Mutations in an antibody Fv directed at a Halanaerobiaceae nucleotidyltransferase domain

The starting design was an antibody Fv modelled against a polymerase beta nucleotidyltransferase domain-containing protein from Halanaerobiaceae, with both of its chains touching the target. All structures and binding outcomes described here came from computation, and none from experiment.

Target sequence, possibly a single domain of the protein: MQLSKEMINKIEKVLRERNVSKASIFGSYARGDASDNSDIDLLIEPAKKSLFEIAGIKMDLEKALDKEFDVLTYNGLNYSRDAEFKEGVLKEHMIII

Starting design: VH: EVQLVESGGGLVQPKGSLKLSCAASGFTFSNYQMNWVRQAPGKGLEWVARILNKGLSYVTYYADSVKDRFTISRDDSQSMLYLQMNNLKTEDTAMYYCVRAFEFYWGQGTSVTVSS VL: DIQMTQSPASLSASVGETVTITCRASGNIHNSLAWFQQKQGKSPQLLVYNANLLADGVPSRFSGSGSGTQYSLKINSLQPEDFGSYYCQHQLIASWTFGGGTKLEIK

In silico complex, binder last:
Amino acid sequence: MQLSKEMINKIEKVLRERNVSKASIFGSYARGDASDNSDIDLLIEPAKKSLFEIAGIKMDLEKALDKEFDVLTYNGLNYSRDAEFKEGVLKEHMIII
Amino acid sequence: EVQLVESGGGLVQPKGSLKLSCAASGFTFSNYQMNWVRQAPGKGLEWVARILNKGLSYVTYYADSVKDRFTISRDDSQSMLYLQMNNLKTEDTAMYYCVRAFEFYWGQGTSVTVSS
Amino acid sequence: DIQMTQSPASLSASVGETVTITCRASGNIHNSLAWFQQKQGKSPQLLVYNANLLADGVPSRFSGSGSGTQYSLKINSLQPEDFGSYYCQHQLIASWTFGGGTKLEIK
């Protein structure tokens, strides 16, 4: 499944309404190997550092786009013990906010 | 080895048109966002346009200075990036670089001179 | 529309010196910043991404720092091959914005 310009703009709108200060697309859509089954991978800096806020953002995104999202935070990535994964994400991510 | 080779530059009169090409090799071209960046003689770098990968619907973006005059496009089957430049102005005179967004591989550039 | 102001426009230094180049954004860019080196007659090459991460193969004498609106590239113990032009760049999906550049010349 392709992400249209309108879908990218909707992602940005949802995130801005939640006062997300930084956000990126990463994973298969950023790498160009997305399939019809691929989740949309987002890296975000949420306004509130709580699991409830992150879950709410994920729900808002999934409702707005009718697609599954995998939402990671910059802080969560920073504490990842998989250095290869962390570096890979930071090299490939496409900053939308 | 990643290679980007620009071509199609030259001398053109104001209000004229020119189409630049960039031949890509050494990587899976269809996976990558591609860009044009230009550099006027003795000046700094200026981003011109971007085209996203297939998964991102080949969405295009343009600098305000070239919007509605330039068109970025790609042919993934031939691993080619293009820049159609219409209604050219003297301020479009520059070296034009093809740039792969990921890891920032740059071509050697192709020179465009817009002069009457 | 974020604007990038790079300073100084030119800088003279000797081999072995330490120099700092700065880049100021017109608004918070949240470390969405890269640094490029361009040697005369050559294409630019990436030095730093994400404000402070060194690109593969870049010597450790280069370092990036900063946050918010203020970012710096530091070059420790300058080598002859470090002279050339340097550009900062803010990255968004919708646009790239380069700073005006800094020409680093041998004193």

Binder residues are marked HC (heavy chain) or LC (light chain), and unmarked residues belong to the target. Numbering is sequential along each chain and follows no antibody scheme.

In the starting model, CDR-H2 lay along the target's N-terminus and the Y29 to G32 segment. HC Q33, HC L52 and HC L56 gathered around M94, while HC F102 rested on K91 and E92. LC H30 met K22, LC Y49 and LC L53 covered L90, and LC D56 formed a salt bridge with K91. In CDR-L3, LC L92 and LC I93 lay against the C-terminal strand. Each trial was compared with the incumbent, the best design up to that point.

1. The predicted binding call for N to K at HC position 31, together with L to W at LC position 53, was a large loss. HC N31, in CDR-H1, had lain against R31 and G32, and LC L53, in CDR-L2, against L90. The variant could not be placed reliably on the target, so neither mutation could be singled out. The starting design remained the incumbent.

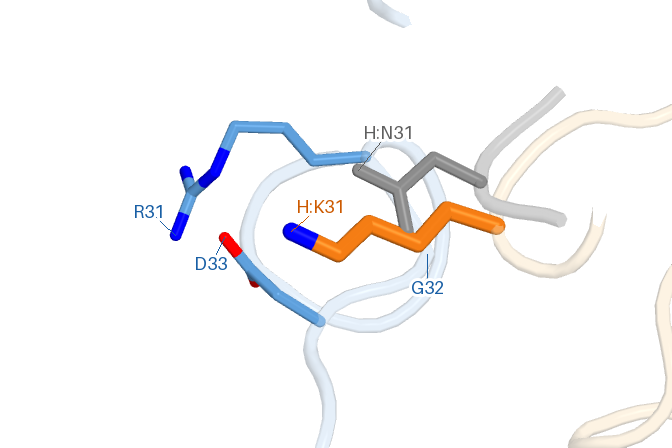
HC N31K is shown near target R31, G32 and D33, with the variant laid onto the earlier pose, the old side chain gray, the new one orange and target residues blue. Throughout, dashed lines are the polar contacts of just the one model drawn; the text follows the consensus of the predictions, so the two can differ.

2. After F to Q at HC position 102, the binder was predicted to hold the target more tightly than the incumbent did. The CDR-H3 phenylalanine had packed against K91 and E92. Glutamine kept the E92 contact and hydrogen-bonded to the backbone of A30 and E92, while the HC T60 backbone gained a bond to K5. The amide probably satisfied polar groups that an aromatic ring could not. This variant became the incumbent.

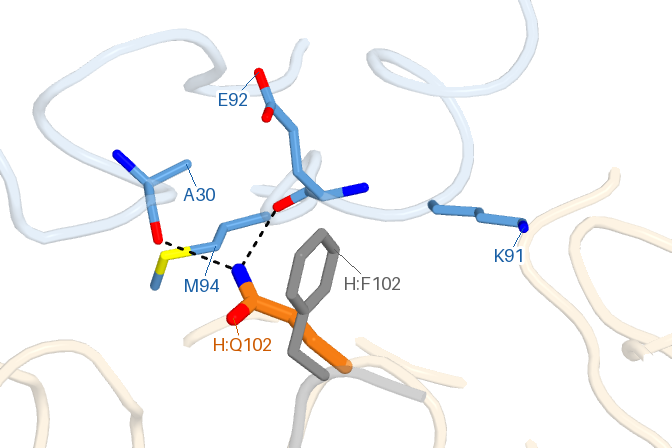
HC F102Q is shown with target A30, K91, E92 and M94.

3. With V in place of N at HC position 53, affinity was expected to fall sharply. This CDR-H2 asparagine had hydrogen-bonded to the Y29 backbone, whereas valine merely packed against A30 and G32. The HC K54 backbone also lost its bond to Q2. New contacts elsewhere, including HC L56 with I8, did not compensate, suggesting that the asparagine's bond helped seat the loop. The mutation was discarded.

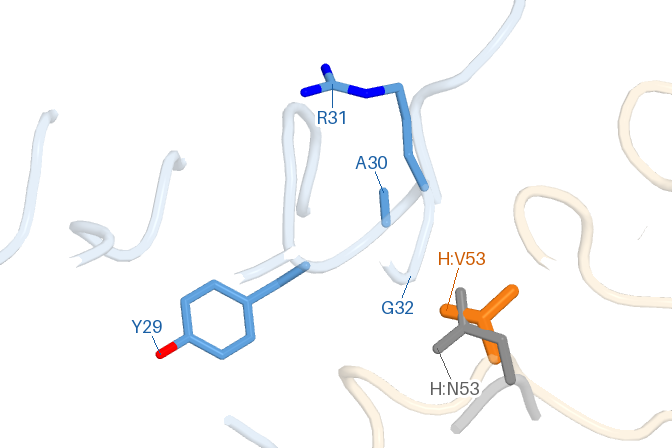
HC N53V is shown with target Y29, A30, R31 and G32.

4. For the variant combining Q to L at HC position 102 with L to D at LC position 92, modelled binding deteriorated greatly. No dependable pose emerged. Leucine could not make the glutamine's hydrogen bonds to A30 and E92, and aspartate put a charge where LC L92 had packed against I95 and I97. Either could have been responsible, and neither was kept.

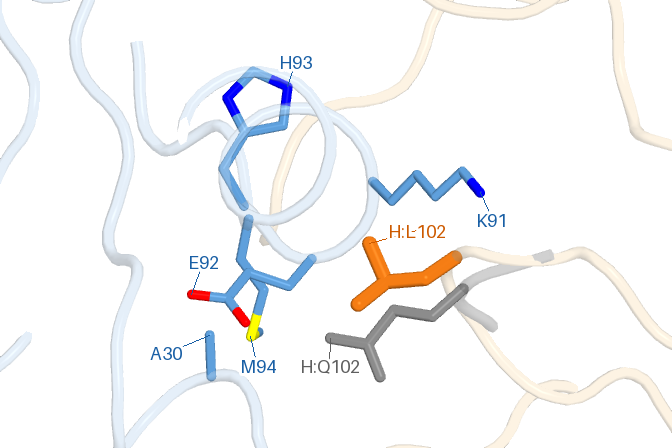
HC Q102L is shown with target A30, K91, E92, H93 and M94, the variant laid onto the earlier pose.

5. The computed verdict on N to D at HC position 31 was reduced binding. The asparagine had rested on G32, but the binder now adopted a different pose, in which aspartate only grazed H93 and I95. A negative charge may have been unwelcome near D33, although the change of pose left the cause uncertain. The incumbent stood.

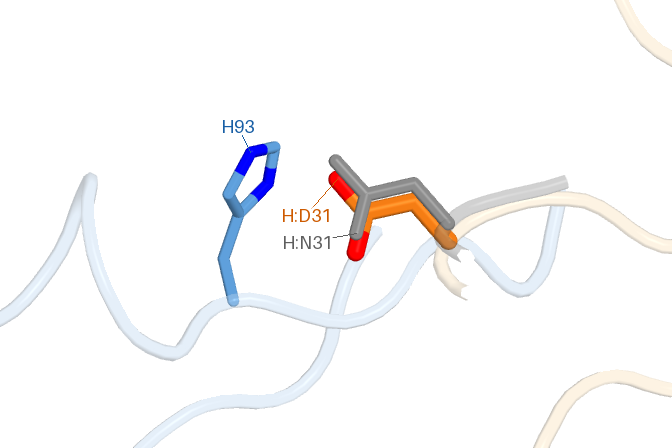
HC N31D is shown near target H93, with the old binder laid onto the new pose.

6. For L to W at LC position 53 alone, predicted binding was about steady. Leucine had packed against L90, whereas tryptophan found no consistent partner and the binder sat in another pose. The contacts did not explain why the outcome held level, and they gave no sign that the larger ring fitted the original site. The mutation was not adopted.

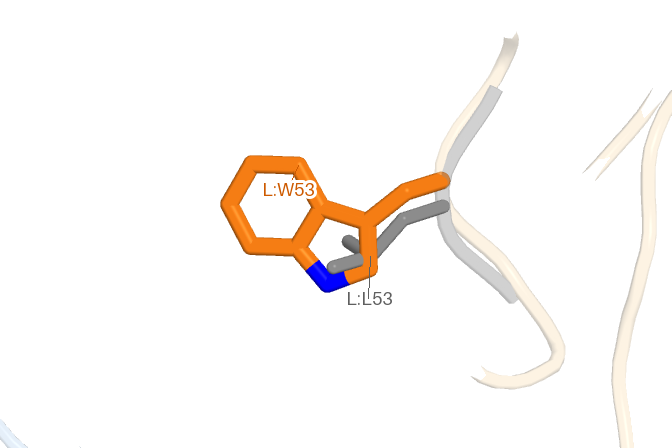
LC L53W is shown with the old binder laid onto the new pose and no target residue near enough to draw.

7. The predicted call for G to A at HC position 55 was a gain. Alanine preserved the glycine's backbone hydrogen bond with L3 and added packing against Y29 and G32. Its methyl group probably filled a small gap and may have steadied CDR-H2. The gain came despite the loss of hydrogen bonds from HC S57 to S4 and from HC T60 to K5. The new incumbent carried HC A55 and HC Q102.

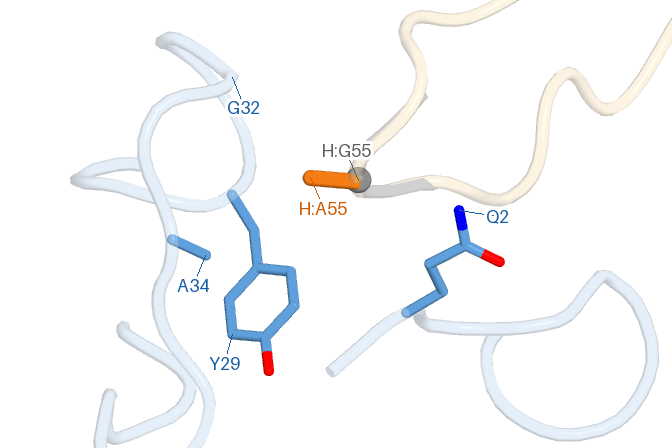
HC G55A is shown with target Q2, Y29, G32 and A34.

8. After L to R at HC position 56 and N to W at LC position 31, the modelled hold on the target was far looser. HC L56 had nestled among L3, Y29 and M94, while LC N31 had only brushed K22. The variant had no credible pose. Placing a charge in that hydrophobic cluster was a plausible cause, but the tryptophan's effect could not be separated. Both were dropped.

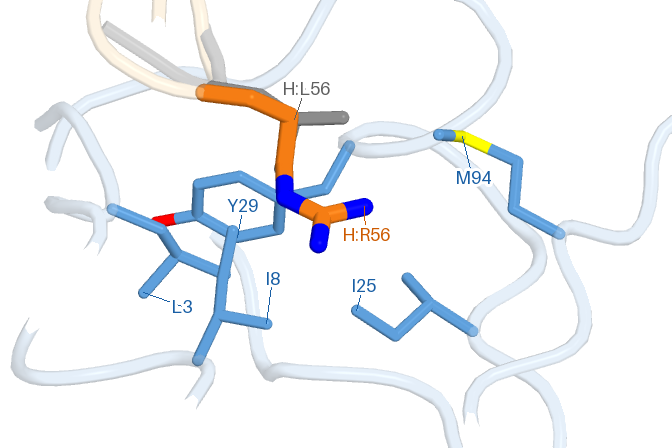
HC L56R is shown with target L3, I8, I25, Y29 and M94, the variant laid onto the earlier pose.

9. With A in place of S at HC position 57, affinity was expected to stay about level. The serine's hydrogen bond to the L3 backbone gave way to alanine packing against Q2. The hydroxyl therefore seemed dispensable, at least when another small residue took its place. The incumbent kept serine.

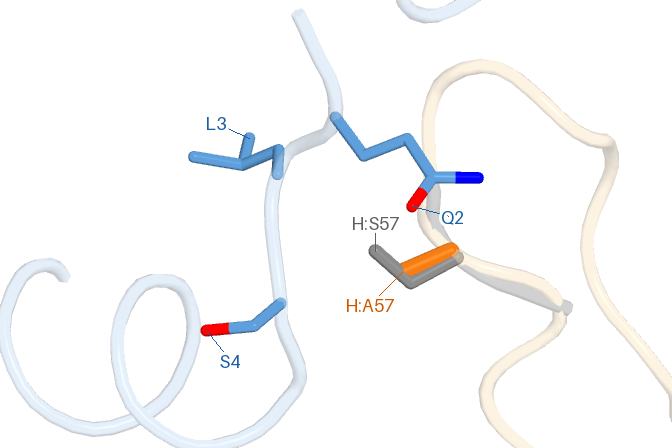
HC S57A is shown with target Q2, L3 and S4.

10. For the variant with N to W at LC position 50 and L to F at LC position 53, computed binding worsened severely. LC N50 had lightly touched K22, L90 and H93, but tryptophan lay against S21 and I97 instead. Phenylalanine lost the leucine's L90 contact and found no lasting replacement. The added bulk may have displaced CDR-L2, though neither ring could be blamed alone. The pair was rejected.

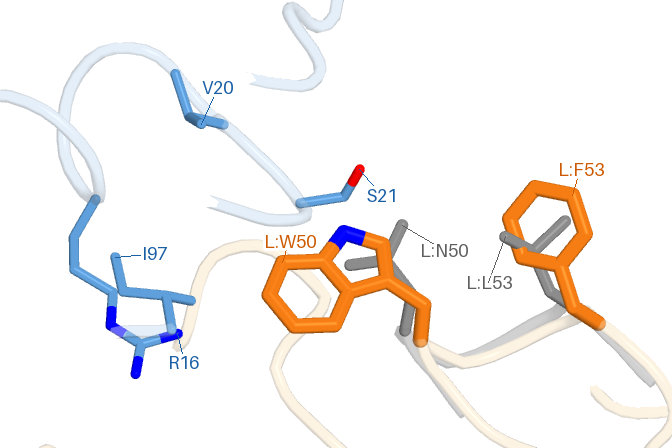
LC N50W and LC L53F are shown with target R16, V20, S21 and I97, the old binder laid onto the new pose.

11. The predicted verdict on L to W at LC position 53, now in the presence of HC A55, was greatly reduced binding. Tryptophan again failed to replace the leucine's contact with L90. CDR-H2 also shifted, and HC A55 lost its backbone bond with L3 while gaining contact with I25. The contrast with trial 6 suggested that the cost of this mutation depended on the rest of the binder. Leucine was retained.

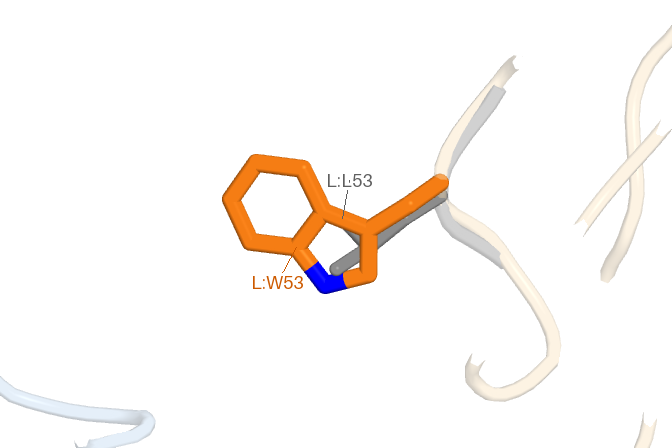
LC L53W is shown with the old binder laid onto the new pose, no target residue being within drawing range.

12. For H to S at LC position 30, modelled binding was lower. This CDR-L1 histidine had hydrogen-bonded to the S21 backbone and packed against K22, which its own backbone also bonded. Serine made only glancing contact with R16 and N19. It was probably too short to both pack and bond at this strand. The incumbent was unchanged.

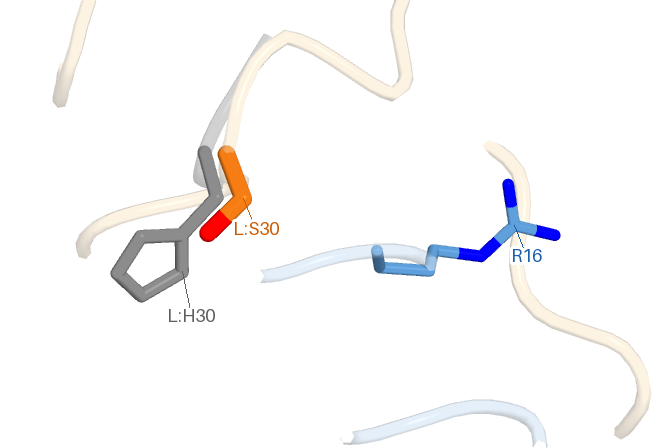
LC H30S is shown near target R16, with the old binder laid onto the new pose.

13. The computed call for V to W at HC position 59, with H to D at LC position 30, was a heavy loss. HC V59 had packed against K5, and LC H30 had engaged S21 and K22. Aspartate might in principle have paired with K22, but no trustworthy pose was found. Crowding at K5, loss of the histidine, or both could have accounted for this. Neither mutation was carried forward.

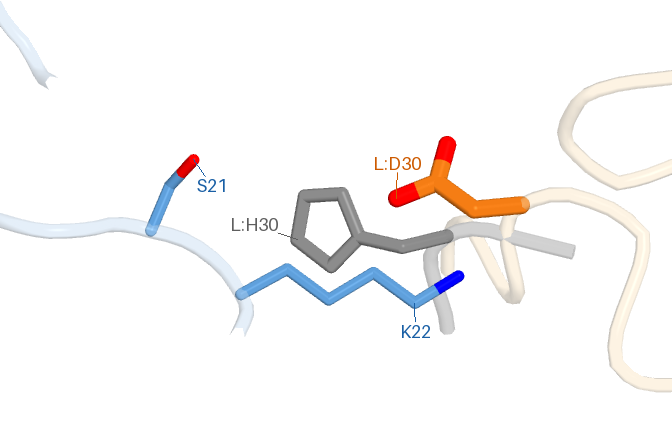
LC H30D is shown with target S21 and K22.

14. After L to D at LC position 92 alone, the binder was predicted to hold the target much more loosely. Leucine had packed against I95, which aspartate scarcely reached. Regained hydrogen bonds from HC S57 to S4 and from HC Q102 to E92 did not make up the difference. A carboxylate probably suited this hydrophobic surface poorly, which may also have contributed in trial 4. The mutation was set aside.

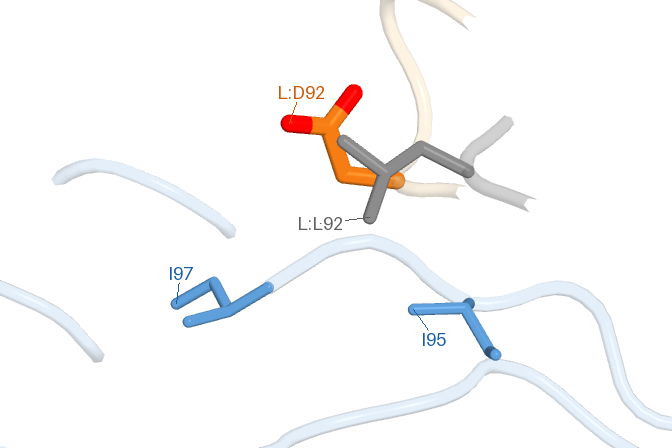
LC L92D is shown with target I95 and I97.

15. With N to K at HC position 31 and Q to R at HC position 102, affinity was expected to rise. Lysine lay against G32, as asparagine had. Arginine gave up the hydrogen bond to A30 but packed against R31 as well as E92. Added positive charge may have complemented D33 and E92, although neither new residue formed a salt bridge and the credit could not be divided. Both entered the incumbent.

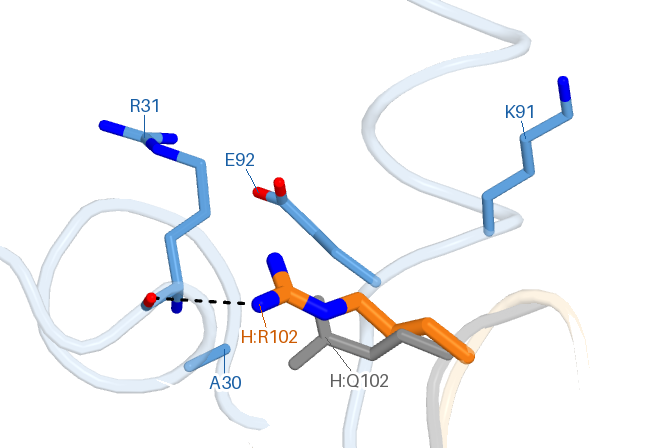
HC Q102R is shown with target A30, R31, K91 and E92.

16. For the variant with S to P at HC position 57, predicted binding deteriorated markedly. Proline packed against Q2, L3 and S4, but the serine's bond to L3 disappeared, as did that of HC K54 to Q2. Since alanine had been tolerated, the likelier cause was proline's constrained backbone and lack of an amide hydrogen, rather than the missing hydroxyl. Serine stayed.

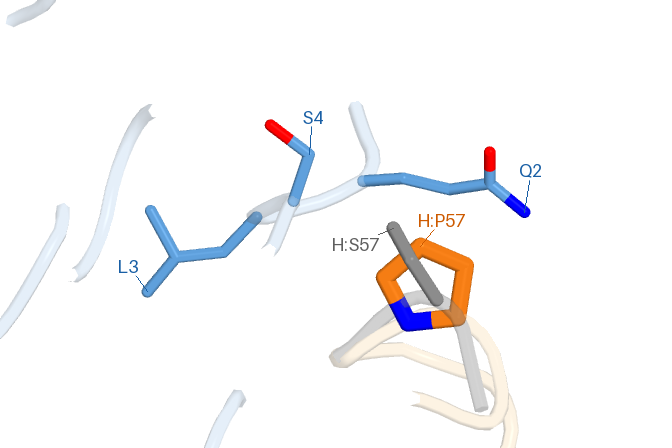
HC S57P is shown with target Q2, L3 and S4.

17. The modelled verdict on R to L at HC position 102 was much weaker binding. Leucine still touched E92 but lost the arginine's contact with R31. Taken with the earlier gain on replacing phenylalanine, this suggested that the site preferred a long polar side chain to a hydrophobic one. Arginine was retained.

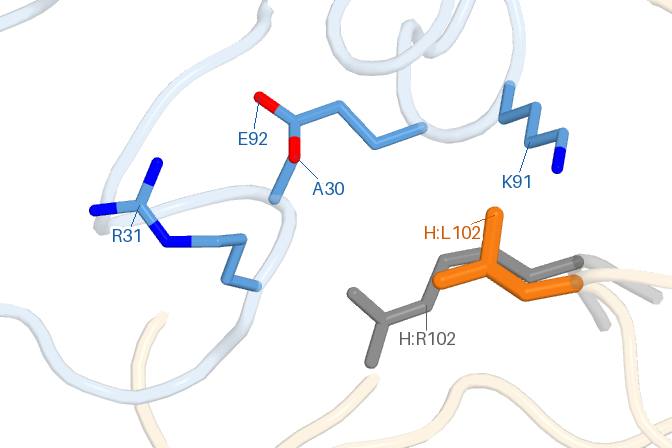
HC R102L is shown with target A30, R31, K91 and E92.

The best design overall was that of trial 15, which had a confidently modelled interface and was predicted to bind far better than the start. It carried N to K at HC position 31, G to A at HC position 55 and F to R at HC position 102, with the light chain unchanged.

Final design: VH: EVQLVESGGGLVQPKGSLKLSCAASGFTFSKYQMNWVRQAPGKGLEWVARILNKALSYVTYYADSVKDRFTISRDDSQSMLYLQMNNLKTEDTAMYYCVRAREFYWGQGTSVTVSS VL: DIQMTQSPASLSASVGETVTITCRASGNIHNSLAWFQQKQGKSPQLLVYNANLLADGVPSRFSGSGSGTQYSLKINSLQPEDFGSYYCQHQLIASWTFGGGTKLEIK

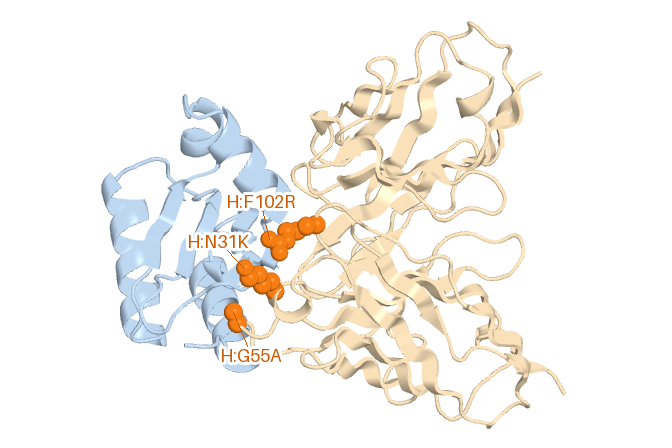
The whole final complex is shown with the target pale blue, the binder pale orange and the side chains that differ from the start as orange spheres.

Against this target, the predictions favored a closely fitted CDR-H2, with asparagine at HC 53 bonding to the Y29 and A30 backbone, alanine at HC 55 against Y29 and G32, and serine or alanine at HC 57. They favored glutamine or arginine at HC 102 beside E92, the arginine having gained in company with lysine at HC 31. On the light chain they favored histidine at LC 30 for S21 and K22, and leucines at LC 53 and LC 92 for L90 and I95. The hydrophobic contacts around M94, the pairing of LC I93 with I95 and the LC D56 salt bridge to K91 persisted in the final model, but were never tested individually.

The predictions weighed against valine at HC 53, proline at HC 57, hydrophobic residues at HC 102, serine at LC 30, and aspartate at HC 31 or LC 92. Aromatic replacements at LC 53 never helped, and arginine at HC 56 was suspect on the evidence of a paired mutation only. In general, they favored polar side chains facing the target's exposed backbone and charged residues, and aliphatic ones of modest size on its hydrophobic patches.